# Minibinder swaps against a FAS1 domain-containing protein

The target was a FAS1 domain-containing protein from Nitritalea halalkaliphila.

Target sequence (possibly one domain of the protein): MFLVGICLWSCDAFEDLPVGQEKTVWETLLEREDAALFVSVVERLTIVDTLQAFSPITVFVPSPESLALWANVALPEDADSVQLDAARNRILYHVVFNRRLLGAIEEETLPTLFEPNVISVTLQSGVRVLNEQAAVIEGNVDARNGIIHFIDGFLNPM

Starting binder sequence: LREFYEALAELRRSATPEEREFVERFVFDHFERMGDGLSEDERRRRLRALYEDVKRALAERRQ

Every structure and outcome here reflects a computed prediction of the interface, and none was measured in a lab.

## The patch around target Phe97

The first mutant carried L1Y, at the binder's N-terminus, and ranked far worse than the starting design. Leu1 had rested against target Phe97, Pro111, Leu113 and Glu115, with a hydrogen bond from its backbone to Glu115. With tyrosine, the binder could not be placed reliably, so there were no new contacts to compare. A bulkier ring with a polar tip may have fitted this largely nonpolar spot poorly.

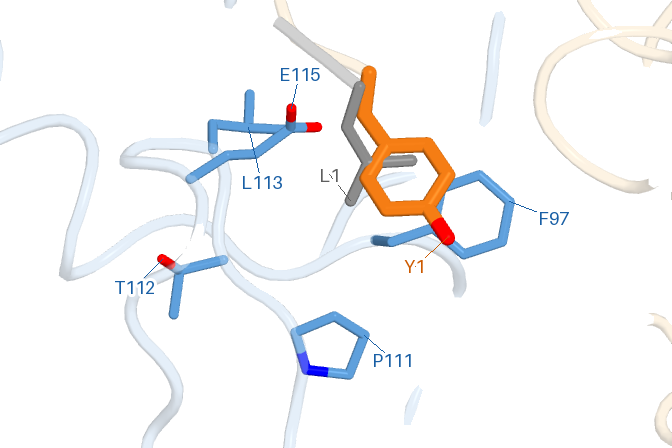
The L1Y swap beside target Phe97, Pro111, Leu113 and Glu115, with the old side chain gray, the new one orange and target residues blue. Each close-up shows one of several predicted models, with close polar atoms joined by dashes; the text counts only contacts that most of the models share.

R43M, in the binder's third helix, ranked worse than the start, which remained the running best. Arg43 had lain against both Phe97 and Pro111 of the target, whereas methionine reached only Phe97. Binder Phe28 picked up a contact with target Ser55. Arginine has a long hydrocarbon stem as well as a charge, and its extra reach may have mattered here.

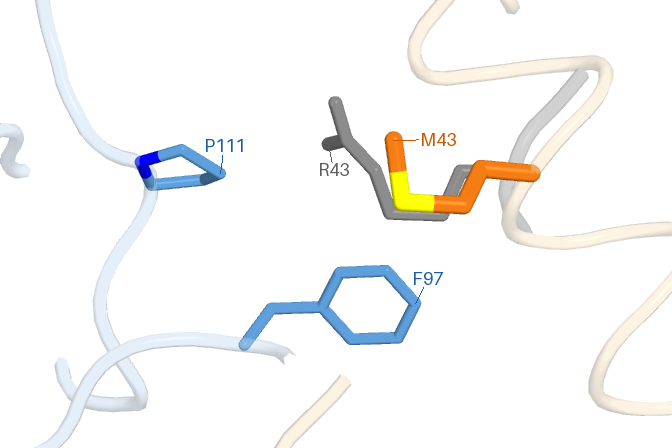
R43M with target Phe97 and Pro111.

Tryptophan at the same position, R43W, also ranked worse. The ring met target Asn98 in place of Phe97 and Pro111. Elsewhere, binder Arg20 came away from target Phe54, binder Phe28 left target Pro56, and binder Arg2 was no longer near target Arg88. Such scattered changes suggest that the large ring shifted the way the whole binder sat.

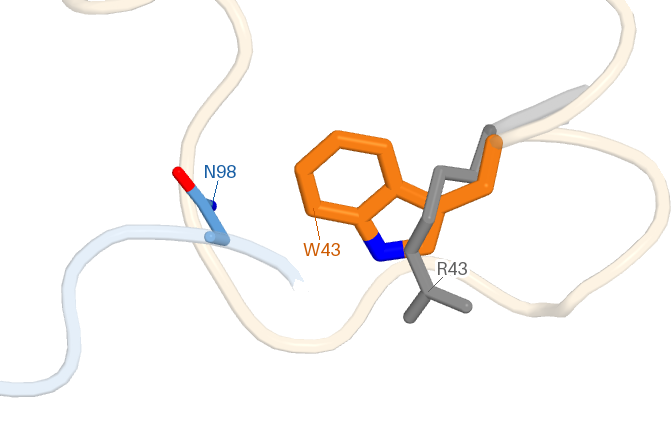
R43W with target Asn98, the old binder overlaid on the new pose.

The swap F31R, in the second helix, gave a worse rank than the running best. Phe31 had covered target Pro56, Phe97 and Asn98, but arginine found no lasting partner. Binder Phe28 also lost target Pro56, Arg144 and Asn145, while binder Leu8 and Leu50 met target Ser55 and binder Val54 met target Phe54. A flexible, charged side chain was probably a poor substitute for a flat surface against proline and phenylalanine rings.

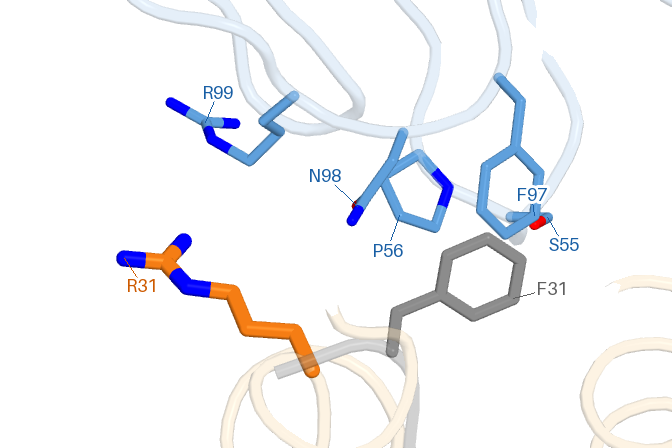
F31R among target Ser55, Pro56, Phe97, Asn98 and Arg99.

## The binder's loops

A15L, in the loop after the first helix, ranked far better and became the running best. Alanine had made no consistent contact with the target, whereas leucine reached target Phe54. That aromatic residue sat in a target loop, already flanked by side chains from the binder's first two helices. The longer, branched leucine probably helped bury more of its nonpolar surface.

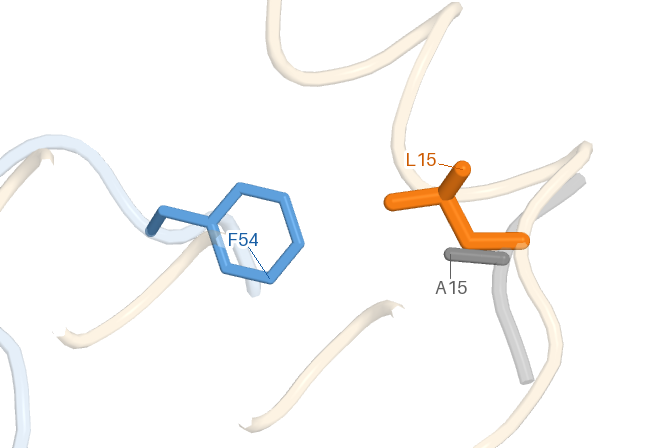
A15L next to target Phe54.

Added to that design, D36N in the loop after the second helix ranked better, and it too was carried forward. Asp36 had touched target Arg100 and formed a salt bridge with it. Asparagine gave up the salt bridge but stayed against Arg100, and it formed hydrogen bonds to target Asn98 and the backbone of target Arg99. Binder Arg12 also gained target Ala53. An amide can donate hydrogen bonds as well as accept them, which may have suited this target loop more than a charge pair did.

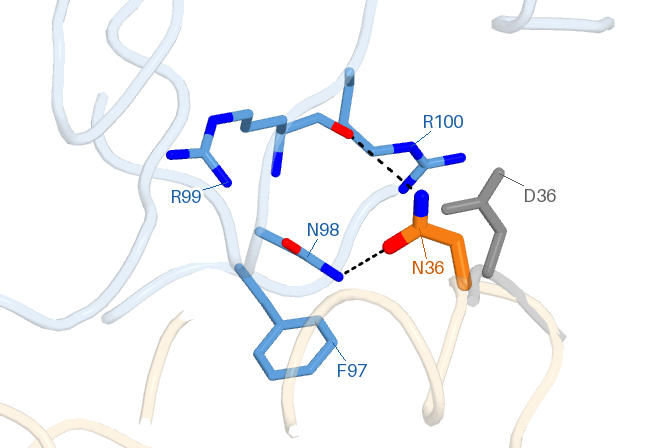
D36N alongside target Phe97, Asn98, Arg99 and Arg100.

## The second and third helices

With E21D, in the second helix, the rank was essentially unchanged, and the running best kept glutamate. Neither side chain made a sustained contact with the target. The swap preserved the negative charge and only shortened the side chain by a carbon, which likely left the interface undisturbed.

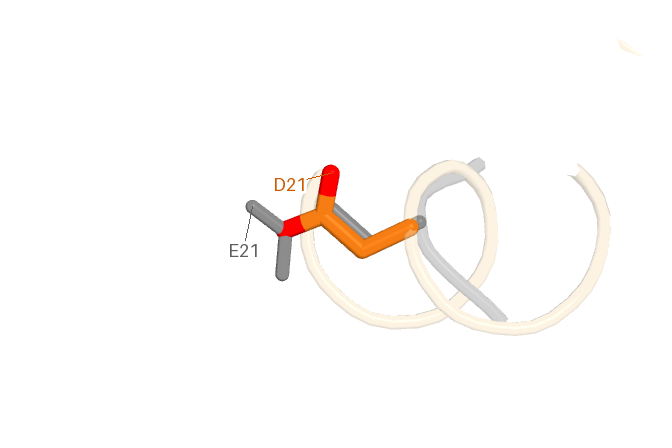
E21D, with no target residue near enough to be drawn.

F28Y, farther along that helix, ranked worse. Tyrosine kept the phenylalanine's contacts with target Phe54, Pro56, Arg144 and Asn145 and added a hydrogen bond to the Arg144 backbone, while binder Arg12 lost target Ala53. These contacts did not clearly explain the drop. One possibility is that the new bond failed to repay the cost of taking a hydroxyl out of water.

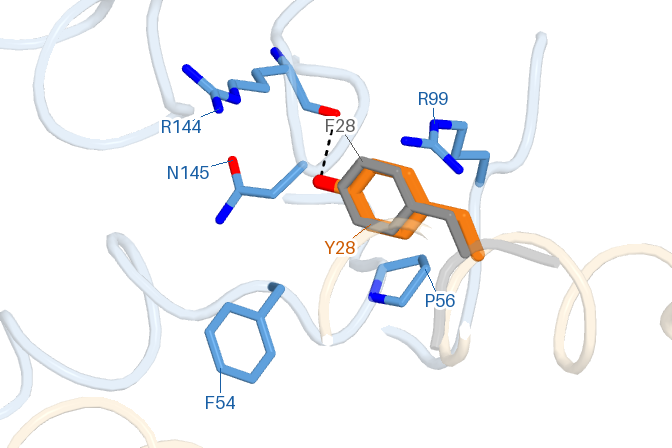
F28Y among target Phe54, Pro56, Arg99, Arg144 and Asn145.

The third-helix mutant R43Y ranked far worse than the running best. Tyrosine kept target Phe97 but traded Pro111 for Asn98. In addition, binder Leu1 lost its packing against target Glu115, binder Phe28 left target Pro56, and binder Phe31 left target Phe97. Methionine, tryptophan and tyrosine had all missed Pro111, which suggests that spanning Phe97 and Pro111 was the useful part of arginine's role.

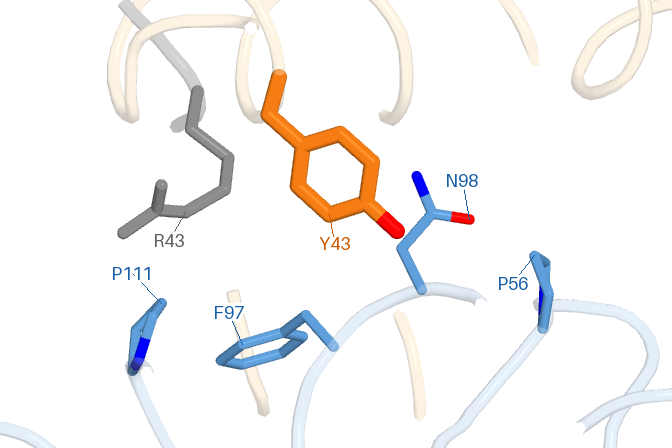
R43Y with target Pro56, Phe97, Asn98 and Pro111.

## Around the target's Phe54 loop

R12L, in the first helix, lowered the design to a worse rank. Arg12 had lain along target Ala53 and Phe54, which leucine only grazed. Binder Leu15 and Arg20 also lost target Phe54, and binder Ala9 lost target Asp49. Being nonpolar was apparently not enough at this position, where leucine seemed to loosen the neighboring side chains' hold on the ring.

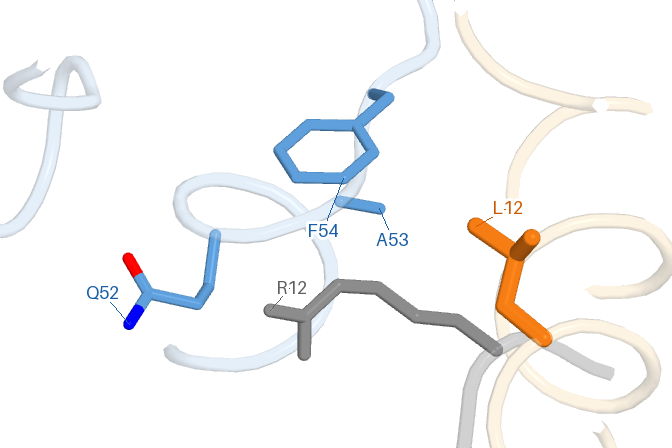
R12L beside target Gln52, Ala53 and Phe54.

The second-helix swap E24W ranked far worse. Glu24 had touched target Phe54 and Arg144 and formed a salt bridge with the arginine. Tryptophan lost that bridge but spread onto target Thr24, Ala53 and Asn145 as well, and binder Glu21 paired with Arg144 instead. Binder Arg12 moved from target Ala53 to Gln52, and binder Phe28 lost target Phe54 and Pro56. The broader footprint probably came at the expense of a well-placed charge pair and the fit of Phe28.

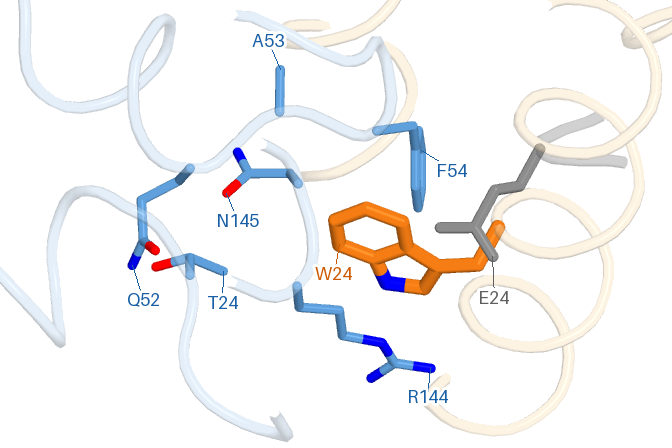
E24W among target Thr24, Ala53, Phe54, Arg144 and Asn145.

R12D, back in the first helix, ranked better and joined A15L and D36N in the running best. Like arginine, aspartate lay against target Ala53 and Phe54, but it also formed a hydrogen bond to the Phe54 backbone. Binder Leu8 gained contact with Phe54, although binder Ala9 lost target Asp49. Since leucine had fared worse here, the benefit probably came from a short polar group that could engage the backbone, and not simply from removing arginine.

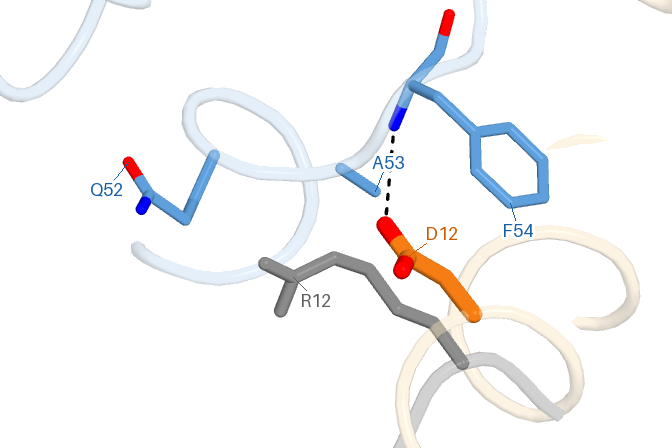
R12D beside target Gln52, Ala53 and Phe54.

V23L, in the second helix, ranked level with this new running best and was not kept. Valine had sat against target Phe54, while the larger leucine only brushed it. Binder Ala9 regained target Asp49, and binder Arg20 formed a hydrogen bond to the backbone of target Gln52. Small gains and losses may have canceled out.

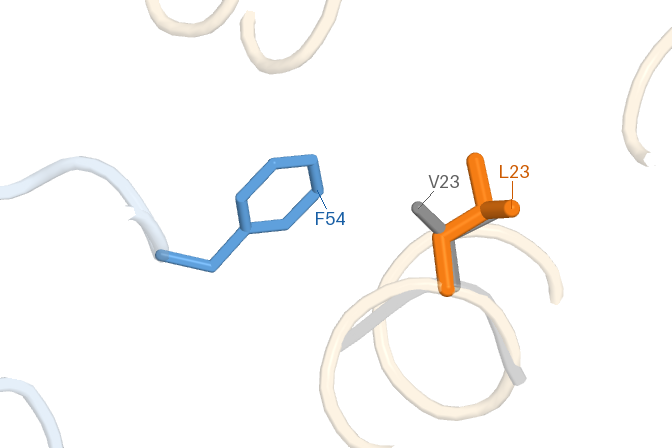
V23L next to target Phe54.

## Along the first and second helices

With F31L in the second helix, the design ranked far worse. In the running best, Phe31 contacted target Pro56, Phe97 and Asn98, and its backbone formed a hydrogen bond to Asn98. Leucine retained only Pro56 and Phe97. Binder Met34 also lost Phe97, and binder Asp12 lost both target Ala53 and its hydrogen bond to the target Phe54 backbone. The aromatic ring may therefore have helped seat distant parts of the binder.

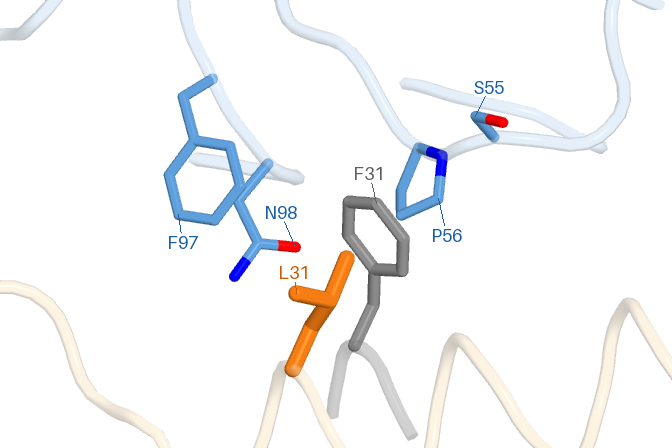
F31L among target Ser55, Pro56, Phe97 and Asn98.

E21D, now made in the design containing Asp12, again ranked about the same and was left behind. As before, neither glutamate nor aspartate engaged the target consistently. The length of this acidic side chain seemed to matter little in either background.

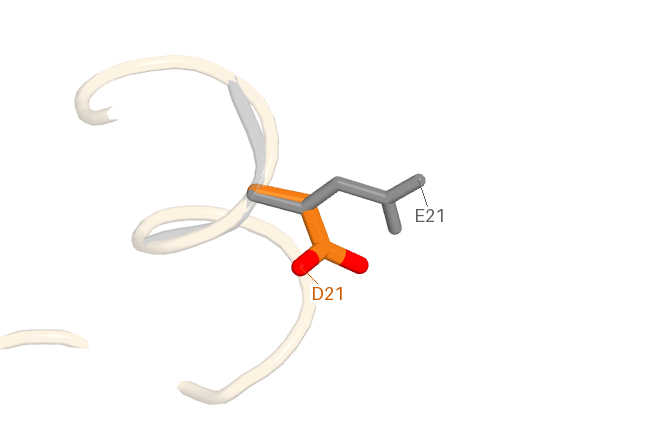
E21D on the binder, with no target residue within drawing range.

The first-helix swap R2K made no appreciable difference to the rank, so arginine stayed. Lysine reproduced the hydrogen bond to target Asn89 and the contact with target Leu92, and it likewise sat near the positive charge of target Arg88. Binder Glu6 gained a salt bridge to Arg88 without evident benefit. The two long, basic side chains appeared interchangeable here.

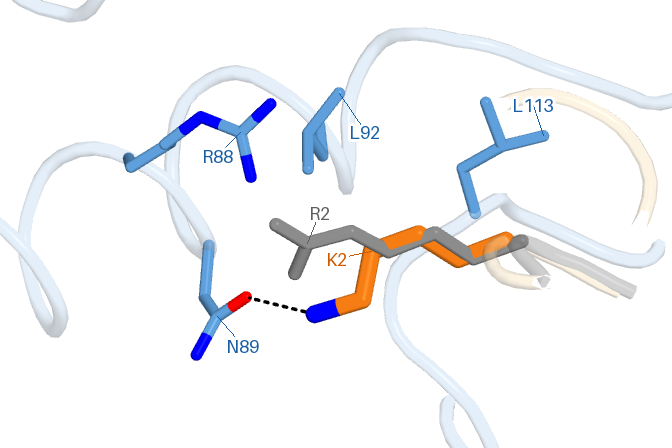
R2K with target Arg88, Asn89, Leu92 and Leu113.

R13S, near the other end of that helix, ranked on a par with the running best and was not adopted. Arg13 had formed a salt bridge with target Asp49, whereas serine had no regular partner. Salt bridges exposed to water often contribute little net stability, which might be why this one proved dispensable.

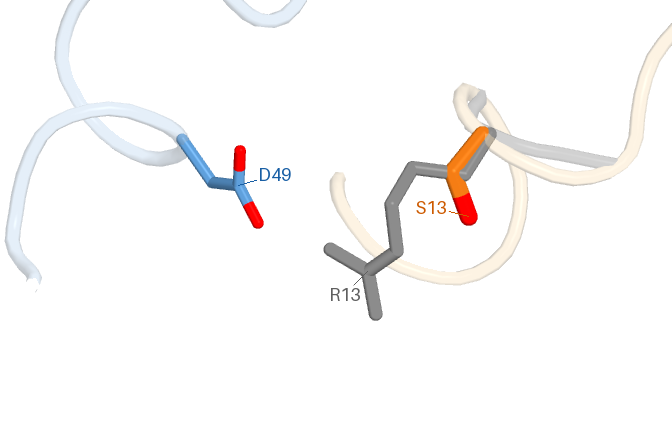
R13S near target Asp49.

The second-helix mutant F31M ranked far worse. Methionine preserved the contacts with target Pro56, Phe97 and Asn98, including the backbone hydrogen bond to Asn98, so its own contacts did not account for the result. As with leucine, however, binder Met34 lost target Phe97, and binder Asp12 lost target Ala53 and its bond to the target Phe54 backbone. All three replacements pointed to a preference for a flat, rigid ring, although it was unclear why arginine, tried in an earlier background, had cost less.

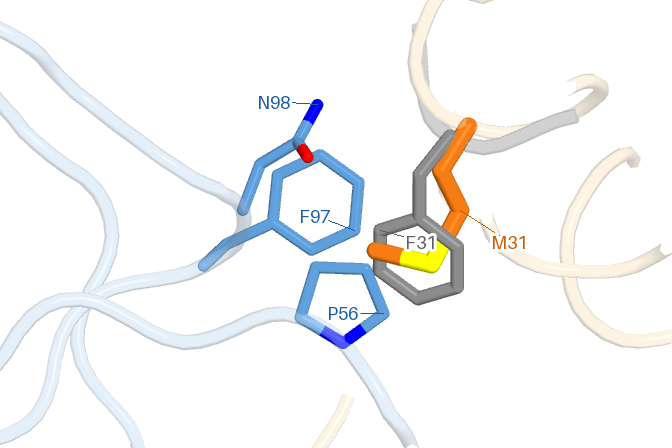
F31M with target Pro56, Phe97 and Asn98, the old binder overlaid on the new pose.

R2N, in the first helix, ranked far worse than the running best. Arg2 had formed a hydrogen bond to target Asn89 and leaned on target Leu92, but the asparagine mutant yielded no trustworthy arrangement of the complex. Given that lysine was tolerated, the position may have needed length, positive charge or both. These swaps could not separate the two.

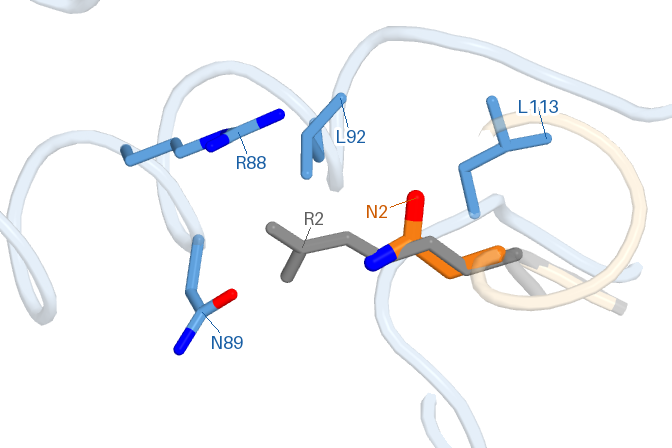
R2N with target Arg88, Asn89, Leu92 and Leu113.

## The whole interface

The best design overall carried R12D, A15L and D36N. It ranked far better than the start, and its interface was predicted with confidence.

Final binder sequence: LREFYEALAELDRSLTPEEREFVERFVFDHFERMGNGLSEDERRRRLRALYEDVKRALAERRQ

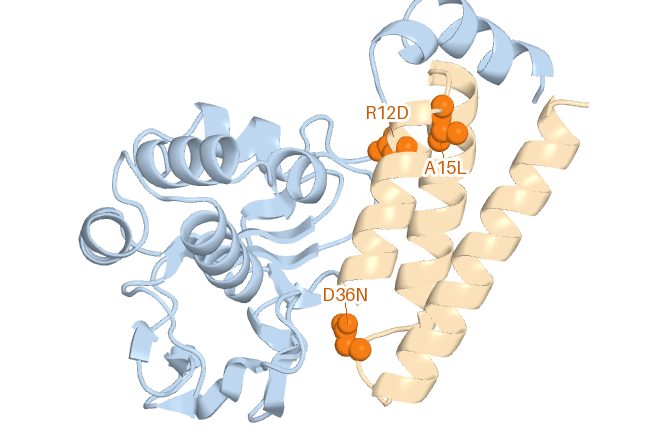
The final complex, with the target pale blue, the binder pale orange and the side chains changed by R12D, A15L and D36N as orange spheres.

The predictions favored a binder that covered two target phenylalanines and made hydrogen bonds beside each. Target Phe54 was surrounded by binder Leu8, Asp12, Leu15, Arg20, Val23, Glu24, Val27 and Phe28. Here the preference was for a nonpolar side chain long enough to reach from position 15, and a short acceptor at position 12 that could bond to the target backbone. Glutamate at 24, paired with target Arg144, and phenylalanine at 28 each outranked the one alternative tried.

Around target Phe97, the predictions favored leucine at binder position 1, phenylalanine at 31, and an arginine at 43 that also reached target Pro111. An amide at 36 suited target Asn98 and the Arg99 backbone. Binder Tyr5, Met34 and Leu47 also touched Phe97 but were never varied. Toward target Asn89 and Leu92, either arginine or lysine served at binder position 2.

Binder positions 13, 21 and 23 tolerated the swaps tried. The changes to avoid, by these predictions, were aromatic bulk at 1, 24 or 43, methionine at 43, a hydroxyl on the ring at 28, leucine at 12, asparagine at 2, and loss of the ring at 31.